Nanobody designs against a bacterial bleomycin resistance protein

The target is a bacterial bleomycin resistance protein: MDEHLAPVLRVADADASARWYERLGFVKHWEHRFAPGMPRYVGIARGGMHLHLSEHTGDARPGTLVYLCVRDVDAMAAACGIGEIDDMEWGRDFEVTDPDGNRLRVGTPKTAVTN

The starting nanobody, numbered sequentially along its chain, is: EVQLVESGGGLVQPGGSLRLSCAASGRTYSINAMAWYRQAPGKGRELVAGILNGRLTDYADSVKGRFTISRDNAKNTLYLQMNSLRPEDTAVYYCVAIEPFTSEDPSPTSDEIEYWGQGTLVTVSS

Predicted structure:
Amino acid sequence: MDEHLAPVLRVADADASARWYERLGFVKHWEHRFAPGMPRYVGIARGGMHLHLSEHTGDARPGTLVYLCVRDVDAMAAACGIGEIDDMEWGRDFEVTDPDGNRLRVGTPKTAVTN
Amino acid sequence: EVQLVESGGGLVQPGGSLRLSCAASGRTYSINAMAWYRQAPGKGRELVAGILNGRLTDYADSVKGRFTISRDNAKNTLYLQMNSLRPEDTAVYYCVAIEPFTSEDPSPTSDEIEYWGQGTLVTVSS
């Protein structure tokens, strides 16, 4: 297994959240629930970018901020309906908020010369 | 490739206590969820308690406040402490270890591999 980072996000409805994250190119890879009516815990990924969606109270804190470094911020902004990208010396990014208040900043760094 | 052996069942009077143990062996490093299920005579299996990532616990409403699930990762052993037992708790209790199916392809539904023990009988009788 390749090592990776998987931030855990607090969500109210992991199925709805997994669908919302499709706009950022994430797809559901697995889910766990012990029985109907119990909290879900869901793994989603886009390539090497992994997130966990937890319906458990007392697990992840609500309102988490995650920065996603991506190759094409313009394509992702368009997919999210974002018209304005912040253009800084070190990169270009935008921010969206998921249905549960988790904040995703999505950015493309400028070339190594401008890094 | 995971083997589960339950122990600790028996006959107990109402109000009594029992502690169930489940020893896990084999390829256990990928097991991130474990649970106790039970099956009363003539009924289907039902969740009693589950523990995810060694820390997140879920309980059926009927056992909240009376049962406690815990896991000793060093010993690969799952426990169920059962207090204030009632005749309705009479059942065969099964230990379950769950390995999430993680593949390159997305799986929208049942994507877990479950390993079940053979069960231990708990009888609560006055």
């Amino acid at each position: 297994m390749d090592e990776h980072l998987a931030p855990v996000l607090r969500v109210a409805d992991a199925d709805a959240s997994a669908r919302w994250y499709e706009r950022l190119g994430f797809v559901k890879h697995w889910e766990h629930r012990f029985a109907p009516g119990m909290p879900r815990y869901v793994g989603i990924a886009r390539g090497g970018m992994h997130l966990h969606l937890s319906e458990h109270t007392g697990d992840a804190r609500p309102g988490t901020l995650v920065y996603l470094c991506v190759r094409d911020v313009d394509a992702m902004a368009a997919a999210c309906g974002i018209g304005e990208i912040d253009d800084m010396e070190w990169g270009r990014d935008f921010e969206v908020t998921d249905p549960d208040g988790n904040r995703l900043r999505v950015g493309t760094p400028k070339t190594a010369v401008t890094n | 490739e995971v083997q589960l052996v339950e122990s600790g069942g028996g006959l107990v009077q109402p109000g009594g206590s029992l502690r169930l143990s489940c020893a896990a062996s084999g390829r256990t490093y990928s097991i991130n969820a474990m649970a106790w299920y039970r099956q009363a005579p003539g009924k289907g299996r039902e969740l009693v308690a589950g523990i995810l990532n060694g820390r997140l616990t879920d309980y059926a409403d009927s056992v909240k406040g009376r049962f406690t699930i815990s896991r000793d990762n060093a010993k690969n052993t799952l426990y169920l402490q059962m207090n204030s037992l009632r005749p309705e708790d009479t059942a065969v209790y099964y230990c379950v270890a769950i390995e999430p199916f993680t593949s390159e392809d997305p799986s929208p539904t049942s994507d877990e591999i479950e390993y079940w023990g053979q069960g231990t009988l708990v009888t609560v009788s006055s």

All structures and binding outcomes described here are computed predictions, and none comes from an experiment.

The first design carries the binder mutations Leu52Thr/Pro106Arg. Leu52, in CDR2, rests against target His32, Phe34 and Tyr41, while Pro106, in CDR3, only grazes target His29. Predicted binding is sharply reduced, and the starting nanobody remains the baseline. The mutant cannot be placed reliably on the target. A short, polar threonine probably covers the aromatic rings less well than leucine does, although the arginine may also contribute.

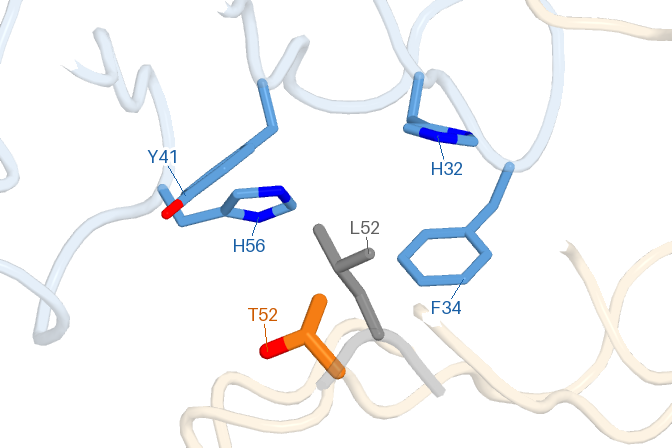
Binder Leu52Thr, with the old side chain in gray, the new one in orange, and target His32, Phe34, Tyr41 and His56 in blue. Dashes in these pictures mark polar contacts in a single prediction; some don't hold up in repeat predictions, and the text doesn't count them.

Leu52Asn/Ser107Tyr replaces the same leucine along with a CDR3 serine that lightly touches target Lys28 and His29. This design scores far below the baseline. Its binding position is uncertain, so no new contacts can be assigned. Asparagine is close to leucine in size, which suggests that polarity is a problem here, but its effect cannot be separated from that of the tyrosine.

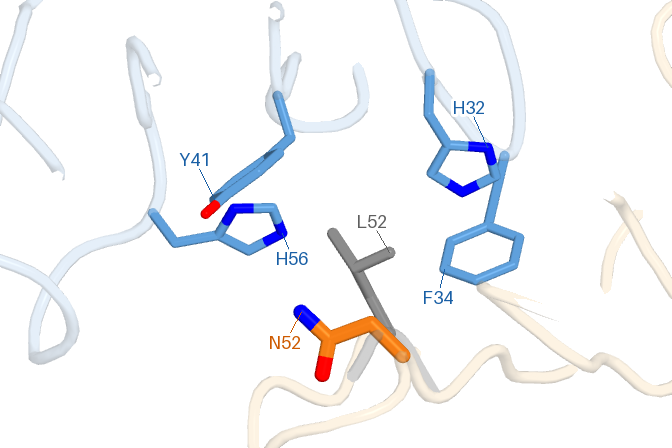
Binder Leu52Asn, laid onto the baseline pose, with target His32, Phe34, Tyr41 and His56.

Leu52His/Pro108Trp again changes the leucine beside target His32, Phe34 and Tyr41, now with a CDR3 proline that just reaches target Lys28. The pair is predicted to impair binding severely, and no dependable complex emerges. All three replacements for binder Leu52 are more polar than leucine, consistent with a need for a hydrophobic side chain, though each comes with a second mutation.

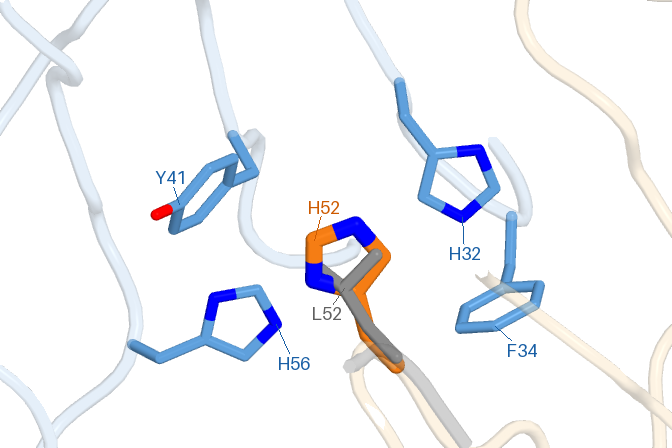
Binder Leu52His among target His32, Phe34, Tyr41 and His56.

Pro106Ala changes only the CDR3 proline that grazes target His29. Predicted binding is essentially unchanged, and the mutation is not kept. Alanine makes the same faint contact, so the rigid proline ring appears dispensable in this setting.

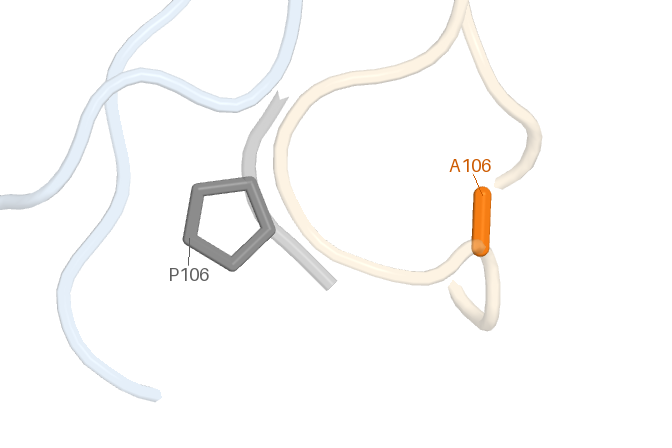
Binder Pro106Ala, with the old binder laid onto the new pose and no target residue close enough to draw.

Asp111Pro/Glu112Pro replaces neighboring acidic residues in CDR3. Asp111 has no consistent contact with the target, whereas Glu112 lies against target His32 and hydrogen bonds to it. The design scores about level with the baseline, which stays in place. Neither proline engages the target steadily. The lost hydrogen bond may be worth little, as is common when water can satisfy both partners.

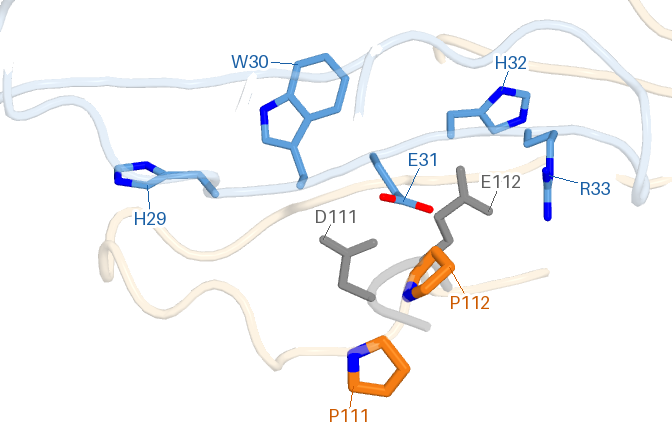
Binder Asp111Pro/Glu112Pro beside the target stretch from His29 to Arg33.

Asn53Phe alters a CDR2 residue that only brushes target Tyr41. The modelled interface improves, and this design becomes the baseline. Binder Phe53 now sits firmly against that tyrosine. The gain belongs to this mutation alone, and the likely reason is that a phenyl ring buries more of the target's aromatic surface than a small amide can.

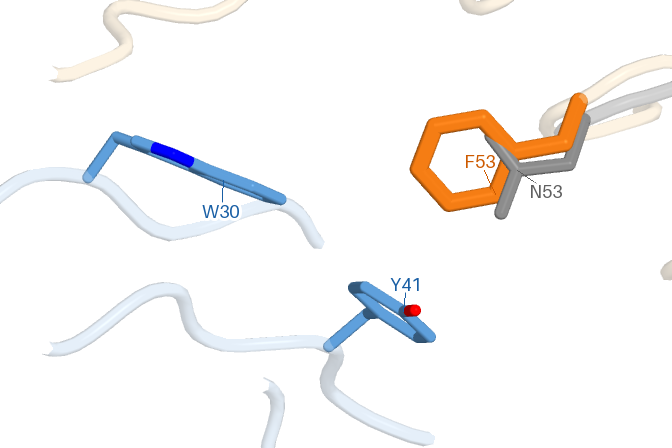
Binder Asn53Phe with target Trp30 and Tyr41.

With Phe53 carried forward, Asp58Tyr/Tyr59Thr changes the end of CDR2. Binder Asp58 lies against target Phe34, Met38 and Pro39, and binder Tyr59 skims the same methionine. Predicted binding falls steeply, so neither mutation is retained. The nanobody has no well-defined position in the resulting model. Tyrosine may be too bulky for the space that aspartate occupies, or removing the ring at position 59 may unsettle the binder locally.

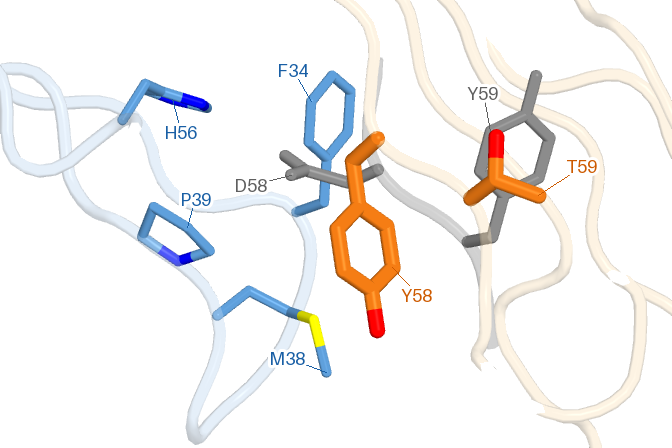
Binder Asp58Tyr/Tyr59Thr with target Phe34, Met38, Pro39 and His56.

Thr102Asp puts a negative charge on a CDR3 position that leans on target Trp30. There is no clear change in predicted binding, and the baseline keeps its threonine. The aspartate finds no steady partner on the target, which suggests that the threonine's contact with the tryptophan contributes little.

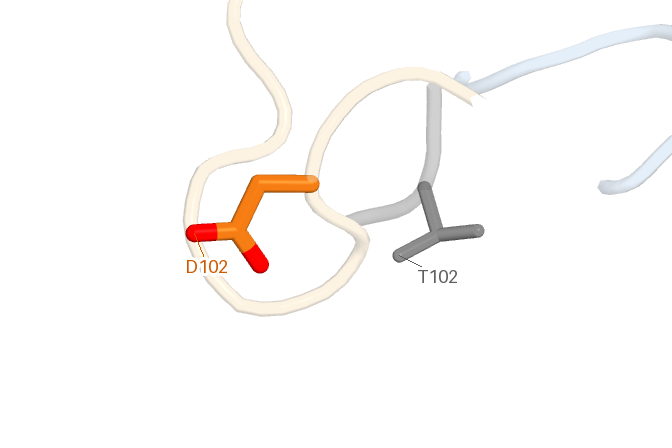
Binder Thr102Asp, with the old binder superposed on the new pose and no target residue near enough to show.

Tyr29Trp/Leu56Lys pairs a CDR1 position that has no regular target contact with a CDR2 leucine nestled against target Tyr41, His56 and Asp59. The modelled interface deteriorates greatly, and the design is dropped. Its placement is too uncertain to show whether lysine could pair with target Asp59. Losing the leucine's nonpolar packing is a plausible cause, although an effect of the tryptophan on CDR1 is not excluded.

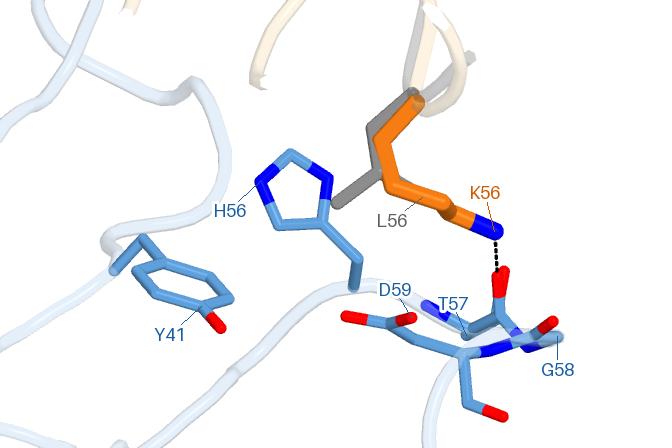
Binder Leu56Lys with target Tyr41, His56, Thr57, Gly58 and Asp59.

Tyr59Phe/Ser103Leu changes two marginal contacts, that of binder Tyr59 with target Met38 and that of binder Ser103, in CDR3, with target His29. The design scores about the same as the baseline and is not adopted. Binder Phe59 skims the methionine as before. Binder Leu103 settles against target Trp30 while binder Thr102 loses its contact with that ring, so one interaction may simply replace another.

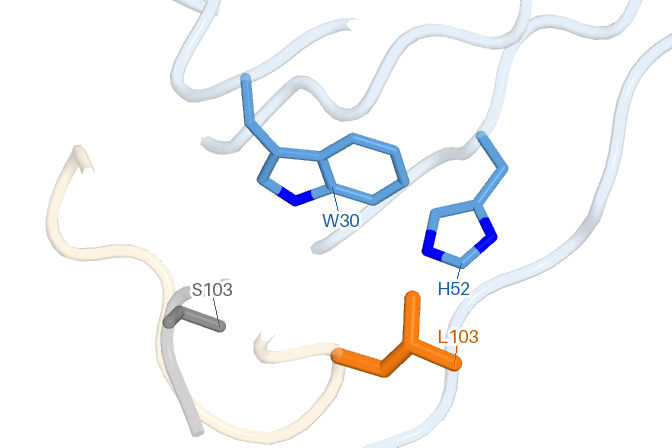
Binder Ser103Leu with target Trp30 and His52, the old binder laid onto the new pose.

Gly50Val/Asp58Lys replaces a CDR2 glycine that just meets target Phe34 and the aspartate next to target Phe34, Met38 and Pro39. It is predicted to impair binding heavily, and the baseline stands. No trustworthy binding geometry is found. Valine could crowd the target phenylalanine, while lysine both lengthens the side chain at position 58 and reverses its charge. Both replacements tried for binder Asp58 are larger than aspartate, so limited room is one possible explanation.

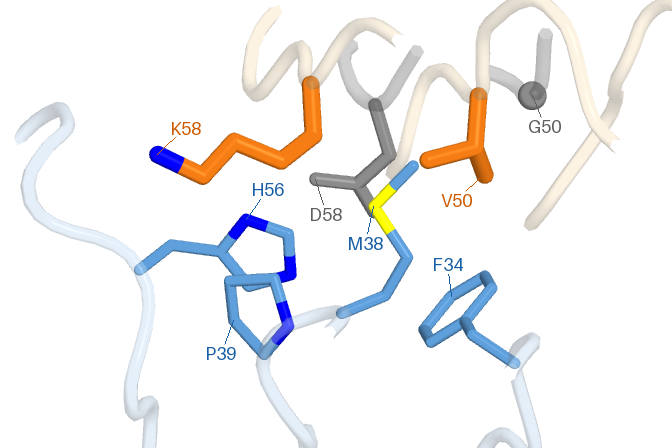
Binder Gly50Val/Asp58Lys with target Phe34, Met38, Pro39 and His56.

Pro106Asp revisits a CDR3 proline that makes no stable target contact in the current baseline. Predicted binding is about unchanged, and the proline stays. The aspartate comes only into glancing contact with target His29. As with alanine, the side chain seems too peripheral to matter much.

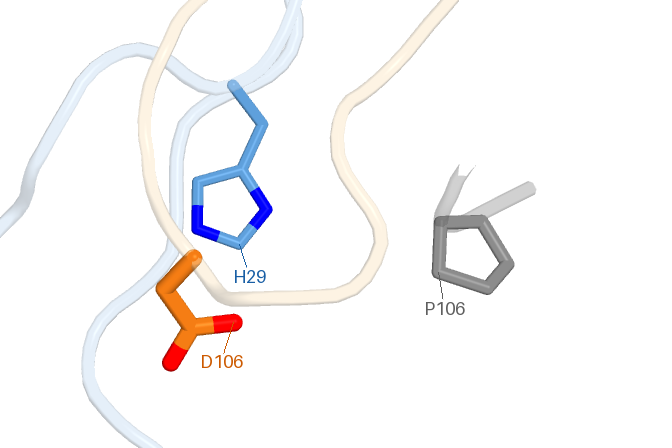
Binder Pro106Asp near target His29, with the old binder laid onto the new pose.

Thr102Asp/Pro108Glu combines the earlier change at the threonine on target Trp30 with replacement of a CDR3 proline that now has no steady target contact. Predicted binding is improved, and both mutations join Phe53 in the baseline. Binder Asp102 has no consistent partner and binder Glu108 only grazes target His29, but contacts appear elsewhere in the loop. Binder Pro100 meets target His32, binder Pro106 meets target His4, and binder Ser107 forms a backbone hydrogen bond with target His29. Since Thr102Asp alone is neutral, Pro108Glu appears necessary for the gain, by itself or together with the aspartate. Removing the proline may let CDR3 settle differently.

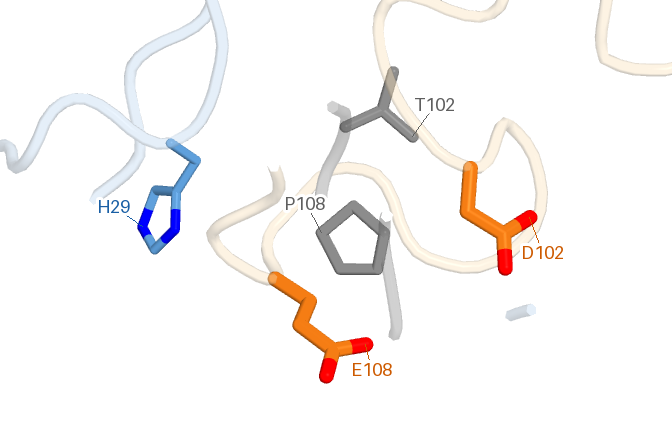
Binder Thr102Asp/Pro108Glu with target His29, the old binder superposed on the new pose.

Pro100Ile/Phe101Leu changes the CDR3 proline lying against target His32 and the phenylalanine lying against target Trp30. This design scores above the baseline and replaces it. Binder Ile100 spans target Trp30 and His32, while binder Leu101 only brushes target His29 and Trp30. Binder Phe53 now reaches the tryptophan too. Target His29 gains a hydrogen bond with binder Asp102 and a backbone-to-backbone one with binder Ser103. In exchange, binder Ala33 leaves target His32, binder Pro106 leaves target His4, and the backbone bond from binder Ser107 is lost. The loop probably fits more closely along the target strand, but neither mutation can be credited separately.

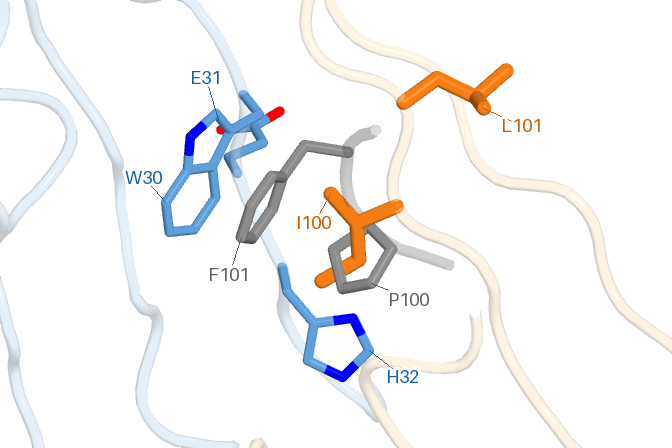
Binder Pro100Ile/Phe101Leu with target Trp30, Glu31 and His32.

Gly50His/Phe53Leu alters the CDR2 glycine at the edge of target Phe34 and the phenylalanine that contacts target Trp30 and Tyr41. Predicted binding is greatly reduced, and neither mutation is carried forward. The model gives no reliable arrangement of the two proteins. Histidine, like valine before it, may not fit where glycine sits, and leucine may cover the target rings less fully than phenylalanine. Either or both could account for the loss.

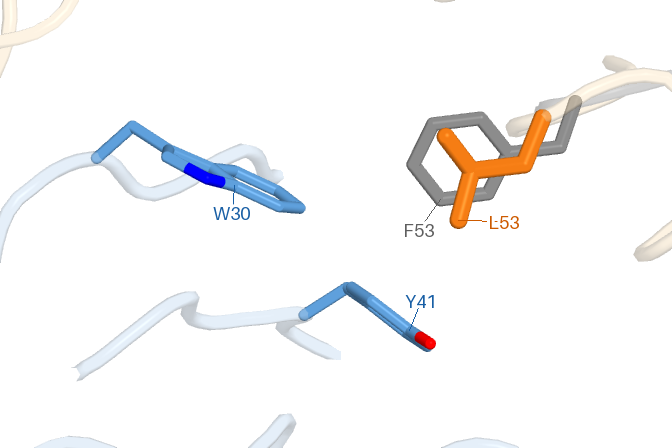
Binder Phe53Leu with target Trp30 and Tyr41.

Glu104Asp/Glu112Pro shortens a CDR3 glutamate that lightly touches target His29 and replaces the one that hydrogen bonds to target His32. The design scores on a par with the baseline, which is retained. Binder Asp104 keeps the light contact, and binder Pro112 has no steady partner. Binder Ala33 gains contact with target His32 as binder Ile98 loses it, and binder Ser110 gives up both its packing against target Trp30 and its hydrogen bond to the backbone of target Glu31. The contacts do not explain why these losses cost so little.

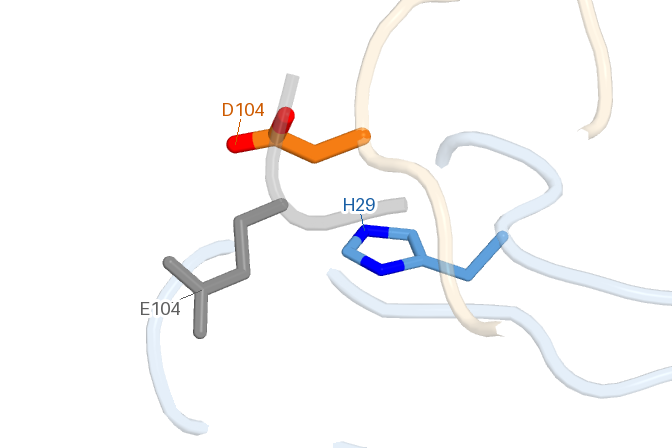
Binder Glu104Asp beside target His29.

The best design overall is Asn53Phe/Pro100Ile/Phe101Leu/Thr102Asp/Pro108Glu. Its predicted binding is far better than that of the starting nanobody, and its interface is modelled with confidence. Its sequence is: EVQLVESGGGLVQPGGSLRLSCAASGRTYSINAMAWYRQAPGKGRELVAGILFGRLTDYADSVKGRFTISRDNAKNTLYLQMNSLRPEDTAVYYCVAIEILDSEDPSETSDEIEYWGQGTLVTVSS

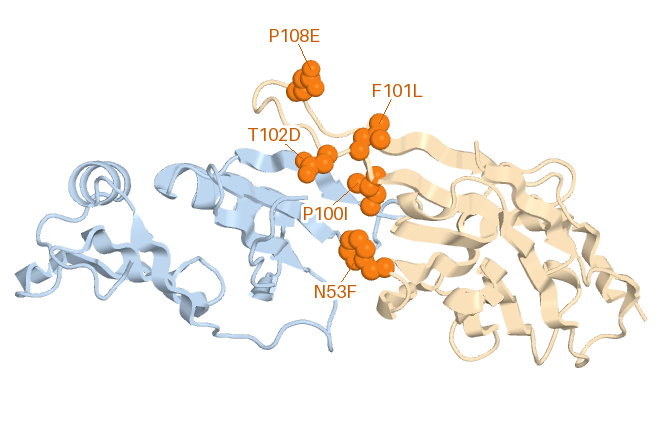
The whole final complex, with the target in pale blue, the binder in pale orange and the side chains that differ from the start as orange spheres.

Taken together, the predictions favor a binder that covers target Trp30, His32, Phe34 and Tyr41 with hydrophobic side chains. Target Phe34 is surrounded by binder Ala33, Ala35, Leu47, Leu52, Asp58 and Ile98, and its backbone takes a hydrogen bond from binder Tyr37. Of these, only Leu52 and Asp58 are varied here, so the case for the others rests on their modelled contacts. In CDR2, the favored pattern is leucine at 52 and 56, an aromatic ring at 53, glycine at 50 and a compact aspartate at 58, which hydrogen bonds to target His56 in the final model. Only the benefit of binder Phe53 is shown by a single mutation.

In CDR3, the predictions favor a loop that lies along the target strand from His29 to His32. This is reached with binder Ile100 and Leu101 together, on a background of Asp102 and Glu108, giving aliphatic packing against target Trp30 and His32 and hydrogen bonds to target His29. Binder positions 103, 104, 106, 111 and 112 each accept some substitution without a predicted gain or loss. The changes to avoid are polar or charged residues at binder positions 52 and 56 and larger side chains at 50 and 58. Every design containing one has much poorer predicted binding, although each also carries a second mutation.